User: The target is a SPOR domain-containing protein from Endozoicomonas.

Target sequence: MSELKLRLVTTGSLDSLEKVLHSSAEDGLKISNFSAELVPERGHYEVRMSVSGFTSQHQVVSKLAMEKDIRELTPLRR

Starting antibody Fv, with VH and VL each numbered sequentially: VH: QVQLVQSGAEVKKPGSSVKVSCKASGYTFTDYFIHWVRQAPGQGLEWIGVIFPRNGYTAYNQKFKGRATITADKSTSTAYMELSSLRSEDTAVYYCARNNPDRSSGSFYFDVWGQGTLVTVSS VL: QIQLTQSPSSLSASVGDRVTITCSASSSVSYIYWYQQKPGKAPKAWIYKTSNLESGVPSRFSGSGSGTDYTLTISSLQPEDFATYYCQQSYDDPLTFGGGTKVEIK

The two are predicted to dock like this:
């Protein structure tokens, strides 16, 4: 089972988290782990998530990367 | 006019590193993926990796993972590719190329290419 | 990883000839993209999503195919069409290109 672990930094809006979840939940995709921490002094959420069920990580990441509310997007090792 | 302008040719010794720059103009740098592709003399094209400058996403062809590092500087609209532990087999023209995945249905294809940077690795 | 096999690897043809280049994928893909490259120049985007011509590409070019088998066709070869043509997929990681088809003057 291929798994993509991601670190994201989004805007501090809850709407940003909704967009991340929606963009990640595609046909046959699973989110096995999702955590978000509001960092008030920086005005953003720090998000960690694990996604599986994809054919190509290009397709998953390109949808996420096009979300303007995502300020940083970093694939994690493992 | 949309343009990708790369740094000049480099001659390097085996074991060293090279960092090639790719300056974008004529479009919003943070809206498009930048890819790196190389072509050894008289050979075909080989994909190295990609960056999305807005958020720093990168992905690499596993062949180059551990040796290639792709970065971007949003303030100068410039992408970089650094290749370490150079060997003679790394002698190639290195291209940067732009892609907008919305227009390719989530696929990558390269609508604008830089002029190329020849990297020669010899002793 | 998906391998793309182009055939032929090279061909010689005369102006006015109909030329067909094939690109065979080792497993099914949704789309194939084509690039034209002239000596000493960067590749140019030519055909996207299998059959759509890029802006400025002459109508004598066409692309078709599905699954594993794709073609680029030039209905009446012109002097400016002598180049190397590459197919490309990004359906699966890593992105791969075909080995190229060099079209030369006879």
């Amino acid at each position: 089972m291929s798994e993509l672990k991601l670190r994201l930094v989004t805007t501090g809006s809850l709407d940003s988290l909704e967009k991340v979840l929606h963009s990640s939940a595609e046909d046959g995709l699973k989110i096995s782990n999702f955590s978000a921490e509001l960092v008030p002094e920086r005005g953003h959420y720090e998000v960690r998530m694990s996604v599986s069920g994809f054919t190509s990580q290009h397709q998953v990441v390109s949808k996420l990367a096009m979300e303007k509310d995502i300020r940083e997007l970093t694939p994690l090792r493992r | 006019q949309v343009q990708l302008v790369q740094s000049g040719a480099e001659v390097k010794k085996p074991g060293s590193s090279v960092k090639v720059s790719c300056k974008a103009s004529g479009y919003t740098f943070t809206d498009y993926f930048i890819h790196w592709v190389r072509q050894a003399p008289g050979q075909g094209l080989e994909w190295i990796g990609v960056i999305f400058p807005r958020n720093g996403y990168t992905a690499y062809n596993q062949k180059f993972k551990g040796r290639a590092t792709i970065t971007a500087d949003k303030s100068t609209s410039t992408a970089y590719m650094e290749l370490s532990s150079l060997r003679s087999e790394d002698t190639a023209v290195y291209y940067c190329a732009r892609n907008n995945p919305d227009r390719s249905s989530g696929s990558f294809y390269f609508d604008v290419w830089g002029q190329g940077t020849l990297v020669t690795v010899s002793s | 990883q998906i391998q793309l096999t182009q055939s032929p690897s090279s061909l010689s043809a005369s102006v006015g000839d109909r030329v067909t280049i094939t690109c065979s994928a080792s497993s099914s893909v949704s789309y194939i993209y084509w690039y034209q490259q002239k000596p000493g120049k960067a590749p140019k985007a030519w055909i996207y999503k299998t059959s759509n011509l890029e802006s400025g590409v002459p109508s004598r070019f066409s692309g078709s195919g599905s699954g594993t088998d794709y073609t680029l066709t030039i209905s009446s070869l012109q002097p400016e069409d002598f180049a190397t043509y590459y197919c490309q997929q990004s359906y699966d990681d890593p992105l791969t290109f075909g080995g190229g088809t060099k079209v030369e003057i006879k």

Advisor: Every structure and binding effect described here is a computational prediction, not a measurement.

User: What do VH R54K and VL D93G do?

Advisor: VH Arg54 is in CDR-H2 and VL Asp93 in CDR-L3. Their contacts are unknown because the starting parent cannot be placed reliably on the target. The variant, which keeps the positive charge and removes the negative one, is expected to be a weaker binder. Its placement is also uncertain.

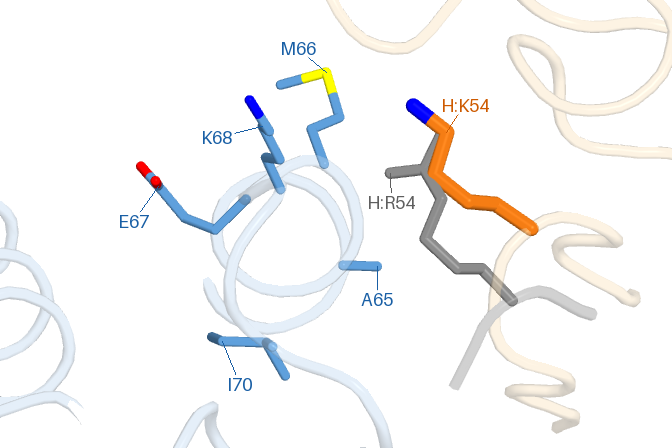
VH R54K, with the old side chain gray, the new one orange, and target Ala65, Glu67, Lys68 and Ile70 blue. Throughout, dashed lines are the polar contacts of just the one model drawn; the text follows the consensus of the predictions, so the two can differ.

User: What about VH D31W with VL D93H?

Advisor: Rings replace two aspartates, in CDR-H1 and CDR-L3, whose partners are unknown. A weaker binder than the parent is expected, with no dependable structure to explain why.

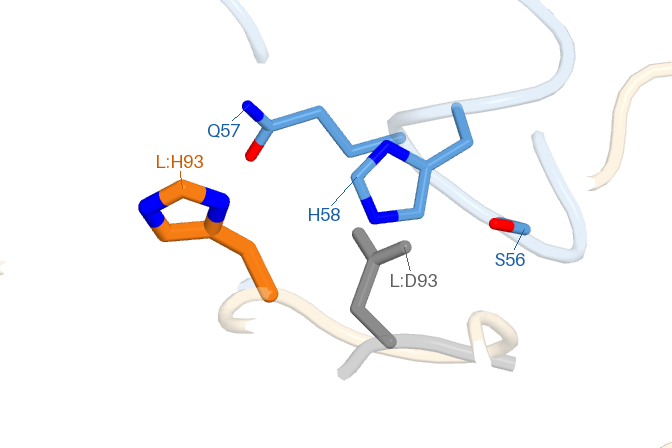
VL D93H with target Ser56, Gln57 and His58.

User: And VH R54E with VH G56L?

Advisor: These reverse a charge and replace a flexible glycine in CDR-H2, where contacts are unresolved. The variant is expected to bind more weakly, and its docking remains unclear.

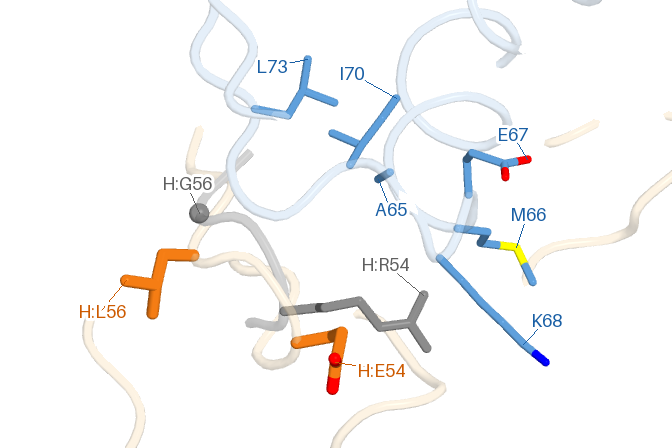
VH R54E and G56L with target Ala65, Glu67, Ile70 and Leu73.

User: How do VH D102G and VL D93F fare?

Advisor: CDR-H3 and CDR-L3 each give up an acid with no established partner. The expectation is a weaker binder, again without a trustworthy pose.

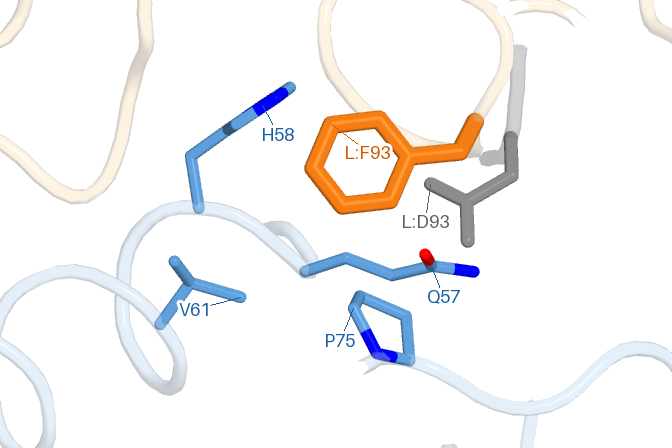
VL D93F with target Gln57, His58, Val61 and Pro75, the parent overlaid on the variant's pose.

User: What happens with VH F33L and VL Y91I?

Advisor: Aromatic residues in CDR-H1 and CDR-L3, their contacts undetermined, become aliphatic. This is expected to weaken binding, though no interface is defined well enough to give a reason.

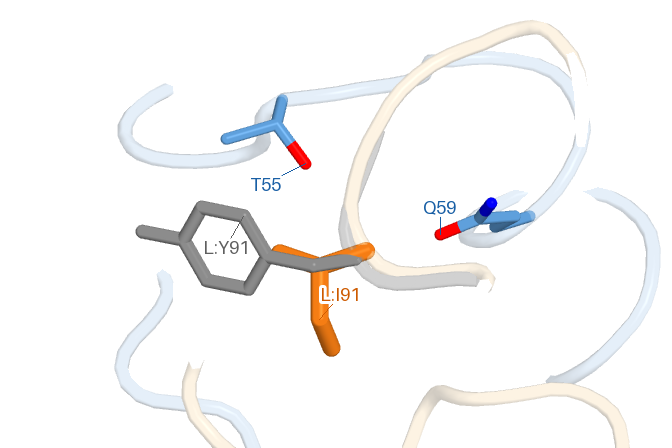
VL Y91I with target Thr55 and Gln59, the parent overlaid on the variant's pose.

User: And VH D31S with VL D93E?

Advisor: One aspartate becomes small and neutral, the other a longer acid, and neither has known contacts. The variant is expected to be a weaker binder, for reasons the models leave open.

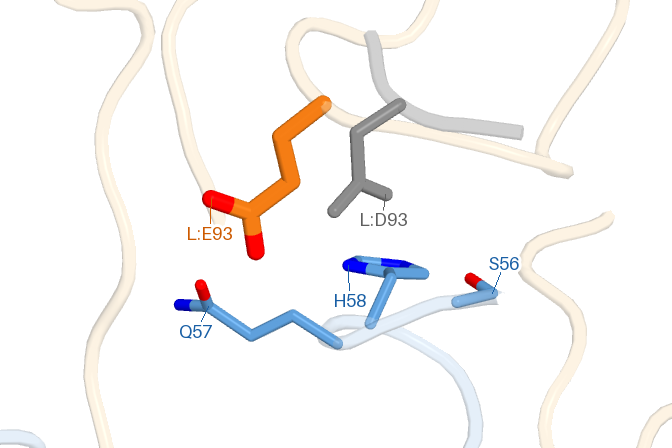
VL D93E with target Ser56, Gln57 and His58.

User: What of VH R54L and N55E?

Advisor: These CDR-H2 neighbours have no assignable partners, and the mutations make the loop more negative. Weaker binding is expected, with no settled pose to interpret.

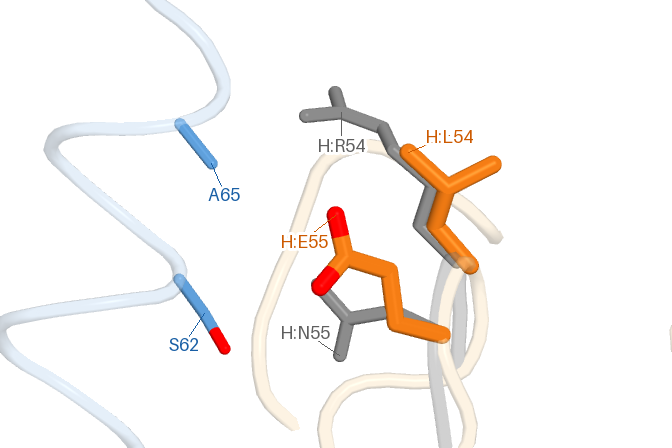
VH R54L and N55E with target Ser62 and Ala65, the parent overlaid on the variant's pose.

User: How about VH Y57V with VL L95F?

Advisor: CDR-H2 loses a ring and CDR-L3 gains one, at positions whose contacts are uncertain. This variant is expected to be a weaker binder and cannot be placed reliably, so the starting design remains the parent.

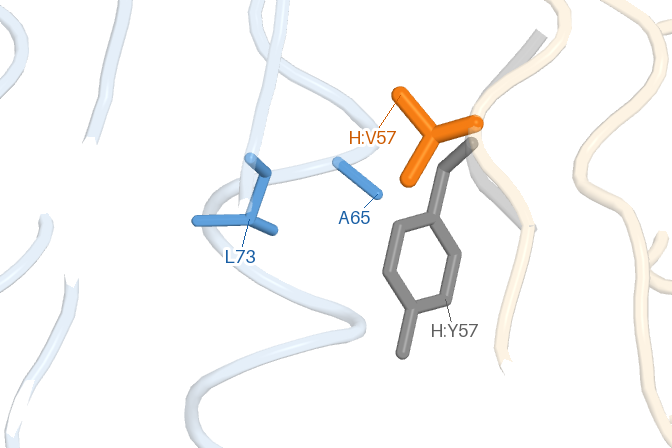
VH Y57V with target Ala65 and Leu73, the parent overlaid on the variant's pose.

User: What do VH D102S and VL D92G do?

Advisor: They remove acids with unknown partners from CDR-H3 and CDR-L3. The variant is expected to be a much stronger binder and becomes the parent. It has a well-defined pose, in which VH Ser102 grazes target Met66 and VL Gly92 brushes target Ser56. Such light contacts hardly explain the gain. Less negative charge or a more flexible CDR-L3 may help, but neither mutation can be credited alone.

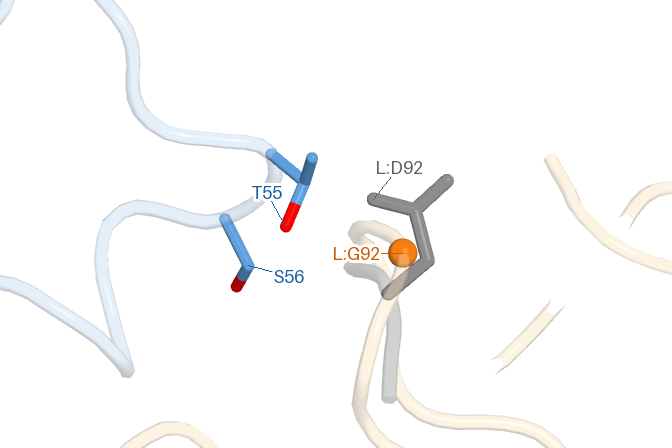
VL D92G with target Thr55 and Ser56.

User: And VH N55L with VH S102D?

Advisor: VH Asn55 rests against target Glu72 and Leu73, with a backbone-to-backbone hydrogen bond to the latter, while VH Ser102 just reaches target Met66. A stronger binder is expected, and both mutations carry forward.

VH Leu55 keeps the asparagine's contacts and adds target Ala65, Ile70 and Arg71, whereas VH Asp102 only skims target Ser62 and Met66. VH Arg54 gains hydrogen bonds to the target backbone at Glu67 and Ile70, and VH Arg103 gains a salt bridge with target Glu26. Leucine plausibly fills a nonpolar patch between helix and strand and steadies the loop, though its effect is not isolated.

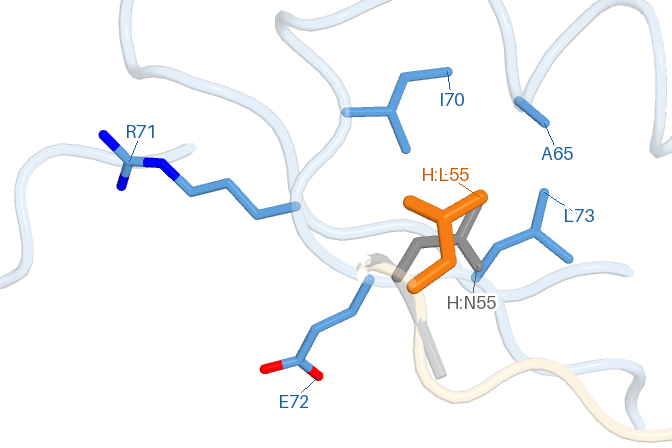
VH N55L with target Ala65, Ile70, Arg71, Glu72 and Leu73.

User: What about VH G56M and R103Y?

Advisor: VH Gly56 lightly touches target Leu73. In CDR-H3, VH Arg103 forms salt bridges with target Glu26 and Glu67, lies against Met66, and hydrogen-bonds to Ser23 and, through its own backbone, Lys63. The variant is expected to be a weaker binder.

VH Met56 meets target Glu72 and VH Tyr103 meets target Ser62 and Met66, while VH Arg54 loses its bond to target Glu67. The new packing probably cannot make up for losing a positive charge beside two glutamates.

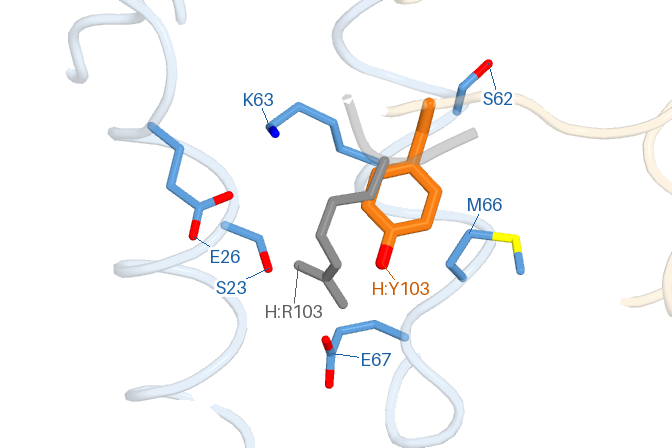
VH R103Y with target Ser23, Glu26, Ser62, Lys63, Met66 and Glu67.

User: How do VH F52H and L55N fare?

Advisor: In CDR-H2, VH Phe52 sits against target Ala65, and VH Leu55 covers target Ala65 and Ile70 through Leu73. A much weaker binder is expected.

VH His52 still meets target Ala65, but VH Asn55 reaches only target Glu72 and Leu73, keeping the backbone bond. VH Pro101 gains contact with target Met66, yet VH Arg54 and Arg103 lose the interactions that arrived with the leucine. This suggests that hydrophobic packing here supports the wider interface, although the more polar histidine may share the blame.

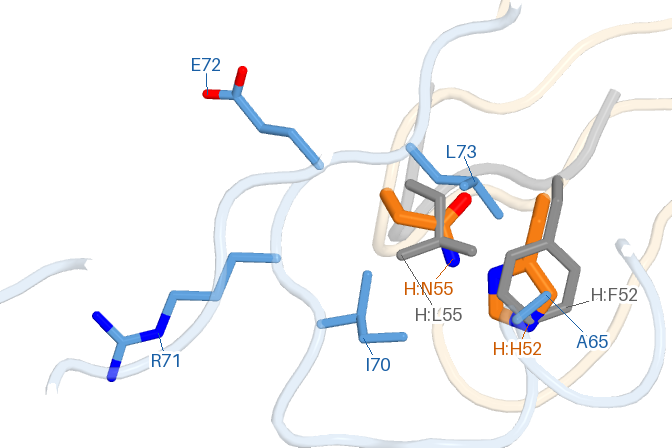
VH F52H and L55N with target Ala65 and Ile70 through Leu73.

User: And VH R54S with VH L55A?

Advisor: VH Arg54 hydrogen-bonds to the target backbone at Ala65, Glu67 and Ile70, and VH Leu55 spans the adjoining helix and strand. This variant is expected to bind far more weakly. No reliable pose remains, perhaps because both side chains are too short to anchor CDR-H2.

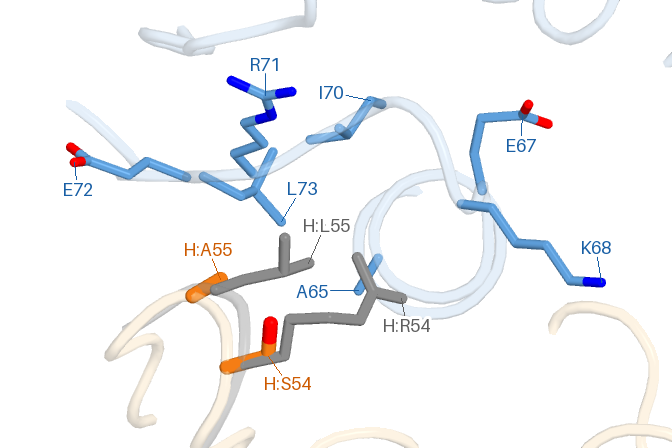
VH R54S and L55A with target Ala65, Glu67, Ile70 and Leu73.

User: What happens with VH D102S and VL S90F?

Advisor: VH Asp102 makes marginal contact with target Ser62 and Met66, as does VL Ser90, in CDR-L3, with target Ser56 and His58. The variant is expected to be a stronger binder and becomes the parent.

VH Ser102 only grazes target Met66. VL Phe90 presses against target His58, which also gains packing from VH Phe33 and a hydrogen bond with VH Asn99. In exchange, VH Trp47 leaves target His58, VH Arg103 leaves target Met66, and VL Asp93 loses its hydrogen bond to target Ser56. A snugger aromatic enclosure for the histidine is a likely reason, though the serine may contribute.

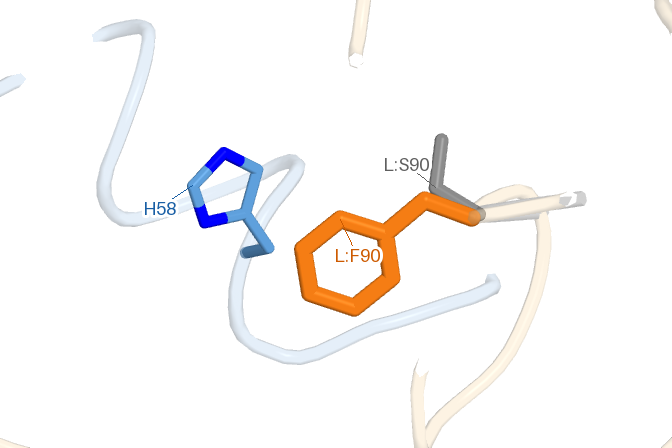
VL S90F with target His58.

User: What about VH F108R with VL F90Y?

Advisor: VH Phe108, in CDR-H3, lies against target His58 and Gln59, and VL Phe90 against that same histidine. Weaker binding is expected. Both replacements keep those partners, but VH Phe33 loses contact with target Ala65. Added charge or polarity may suit this enclosure poorly, though the contacts do not settle it.

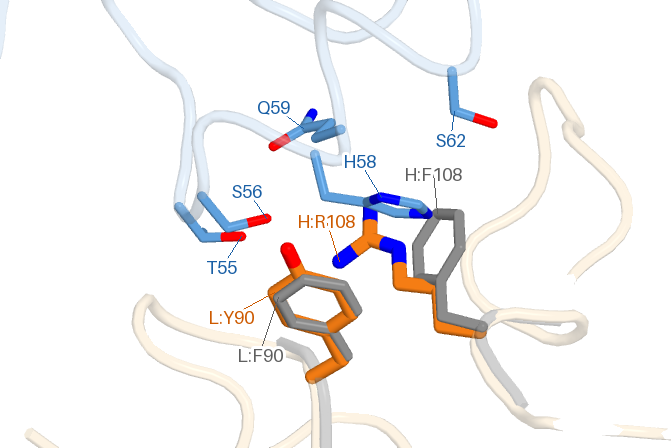
VH F108R and VL F90Y with target Thr55, Ser56, His58, Gln59 and Ser62.

User: Which design ranks highest overall?

Advisor: The one carrying VH N55L and D102S with VL S90F and D92G. It is expected to be a much stronger binder than the start, and its interface is confidently modelled.

Its sequence: VH: QVQLVQSGAEVKKPGSSVKVSCKASGYTFTDYFIHWVRQAPGQGLEWIGVIFPRLGYTAYNQKFKGRATITADKSTSTAYMELSSLRSEDTAVYYCARNNPSRSSGSFYFDVWGQGTLVTVSS VL: QIQLTQSPSSLSASVGDRVTITCSASSSVSYIYWYQQKPGKAPKAWIYKTSNLESGVPSRFSGSGSGTDYTLTISSLQPEDFATYYCQQFYGDPLTFGGGTKVEIK

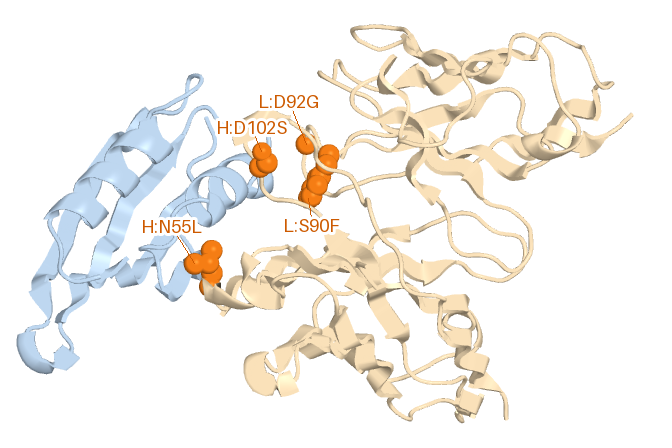
The whole complex, with the target pale blue, the binder pale orange, and side chains that differ from the start as orange spheres.

User: What does this target want from a binder?

Advisor: The predictions favor hydrophobic packing at two sites. Around target His58, they favor aromatic rings at VH Phe33, VH Phe108 and VL Phe90, with VH Asn99 as a hydrogen-bond partner. Around target Ala65 and the neighbouring strand, they favor nonpolar VH Phe52 and Leu55, with VH Tyr57 covering target Val61, Leu73 and Pro75.

Polar contacts border these sites. Long, positive VH Arg54 and Arg103 reach the target's backbone and Glu26 respectively, and acidic VH Asp31 pairs with target Lys68. VL Tyr91 and Asp93 engage target Thr55 through Gln57. Small, neutral residues appear suitable at VL 92 and VH 102, though the latter also accommodates aspartate.

The predictions disfavor small or polar residues at VH 55, replacing either arginine, and adding polarity to the rings around target His58. Since every variant pairs two mutations, each single-position preference remains an inference.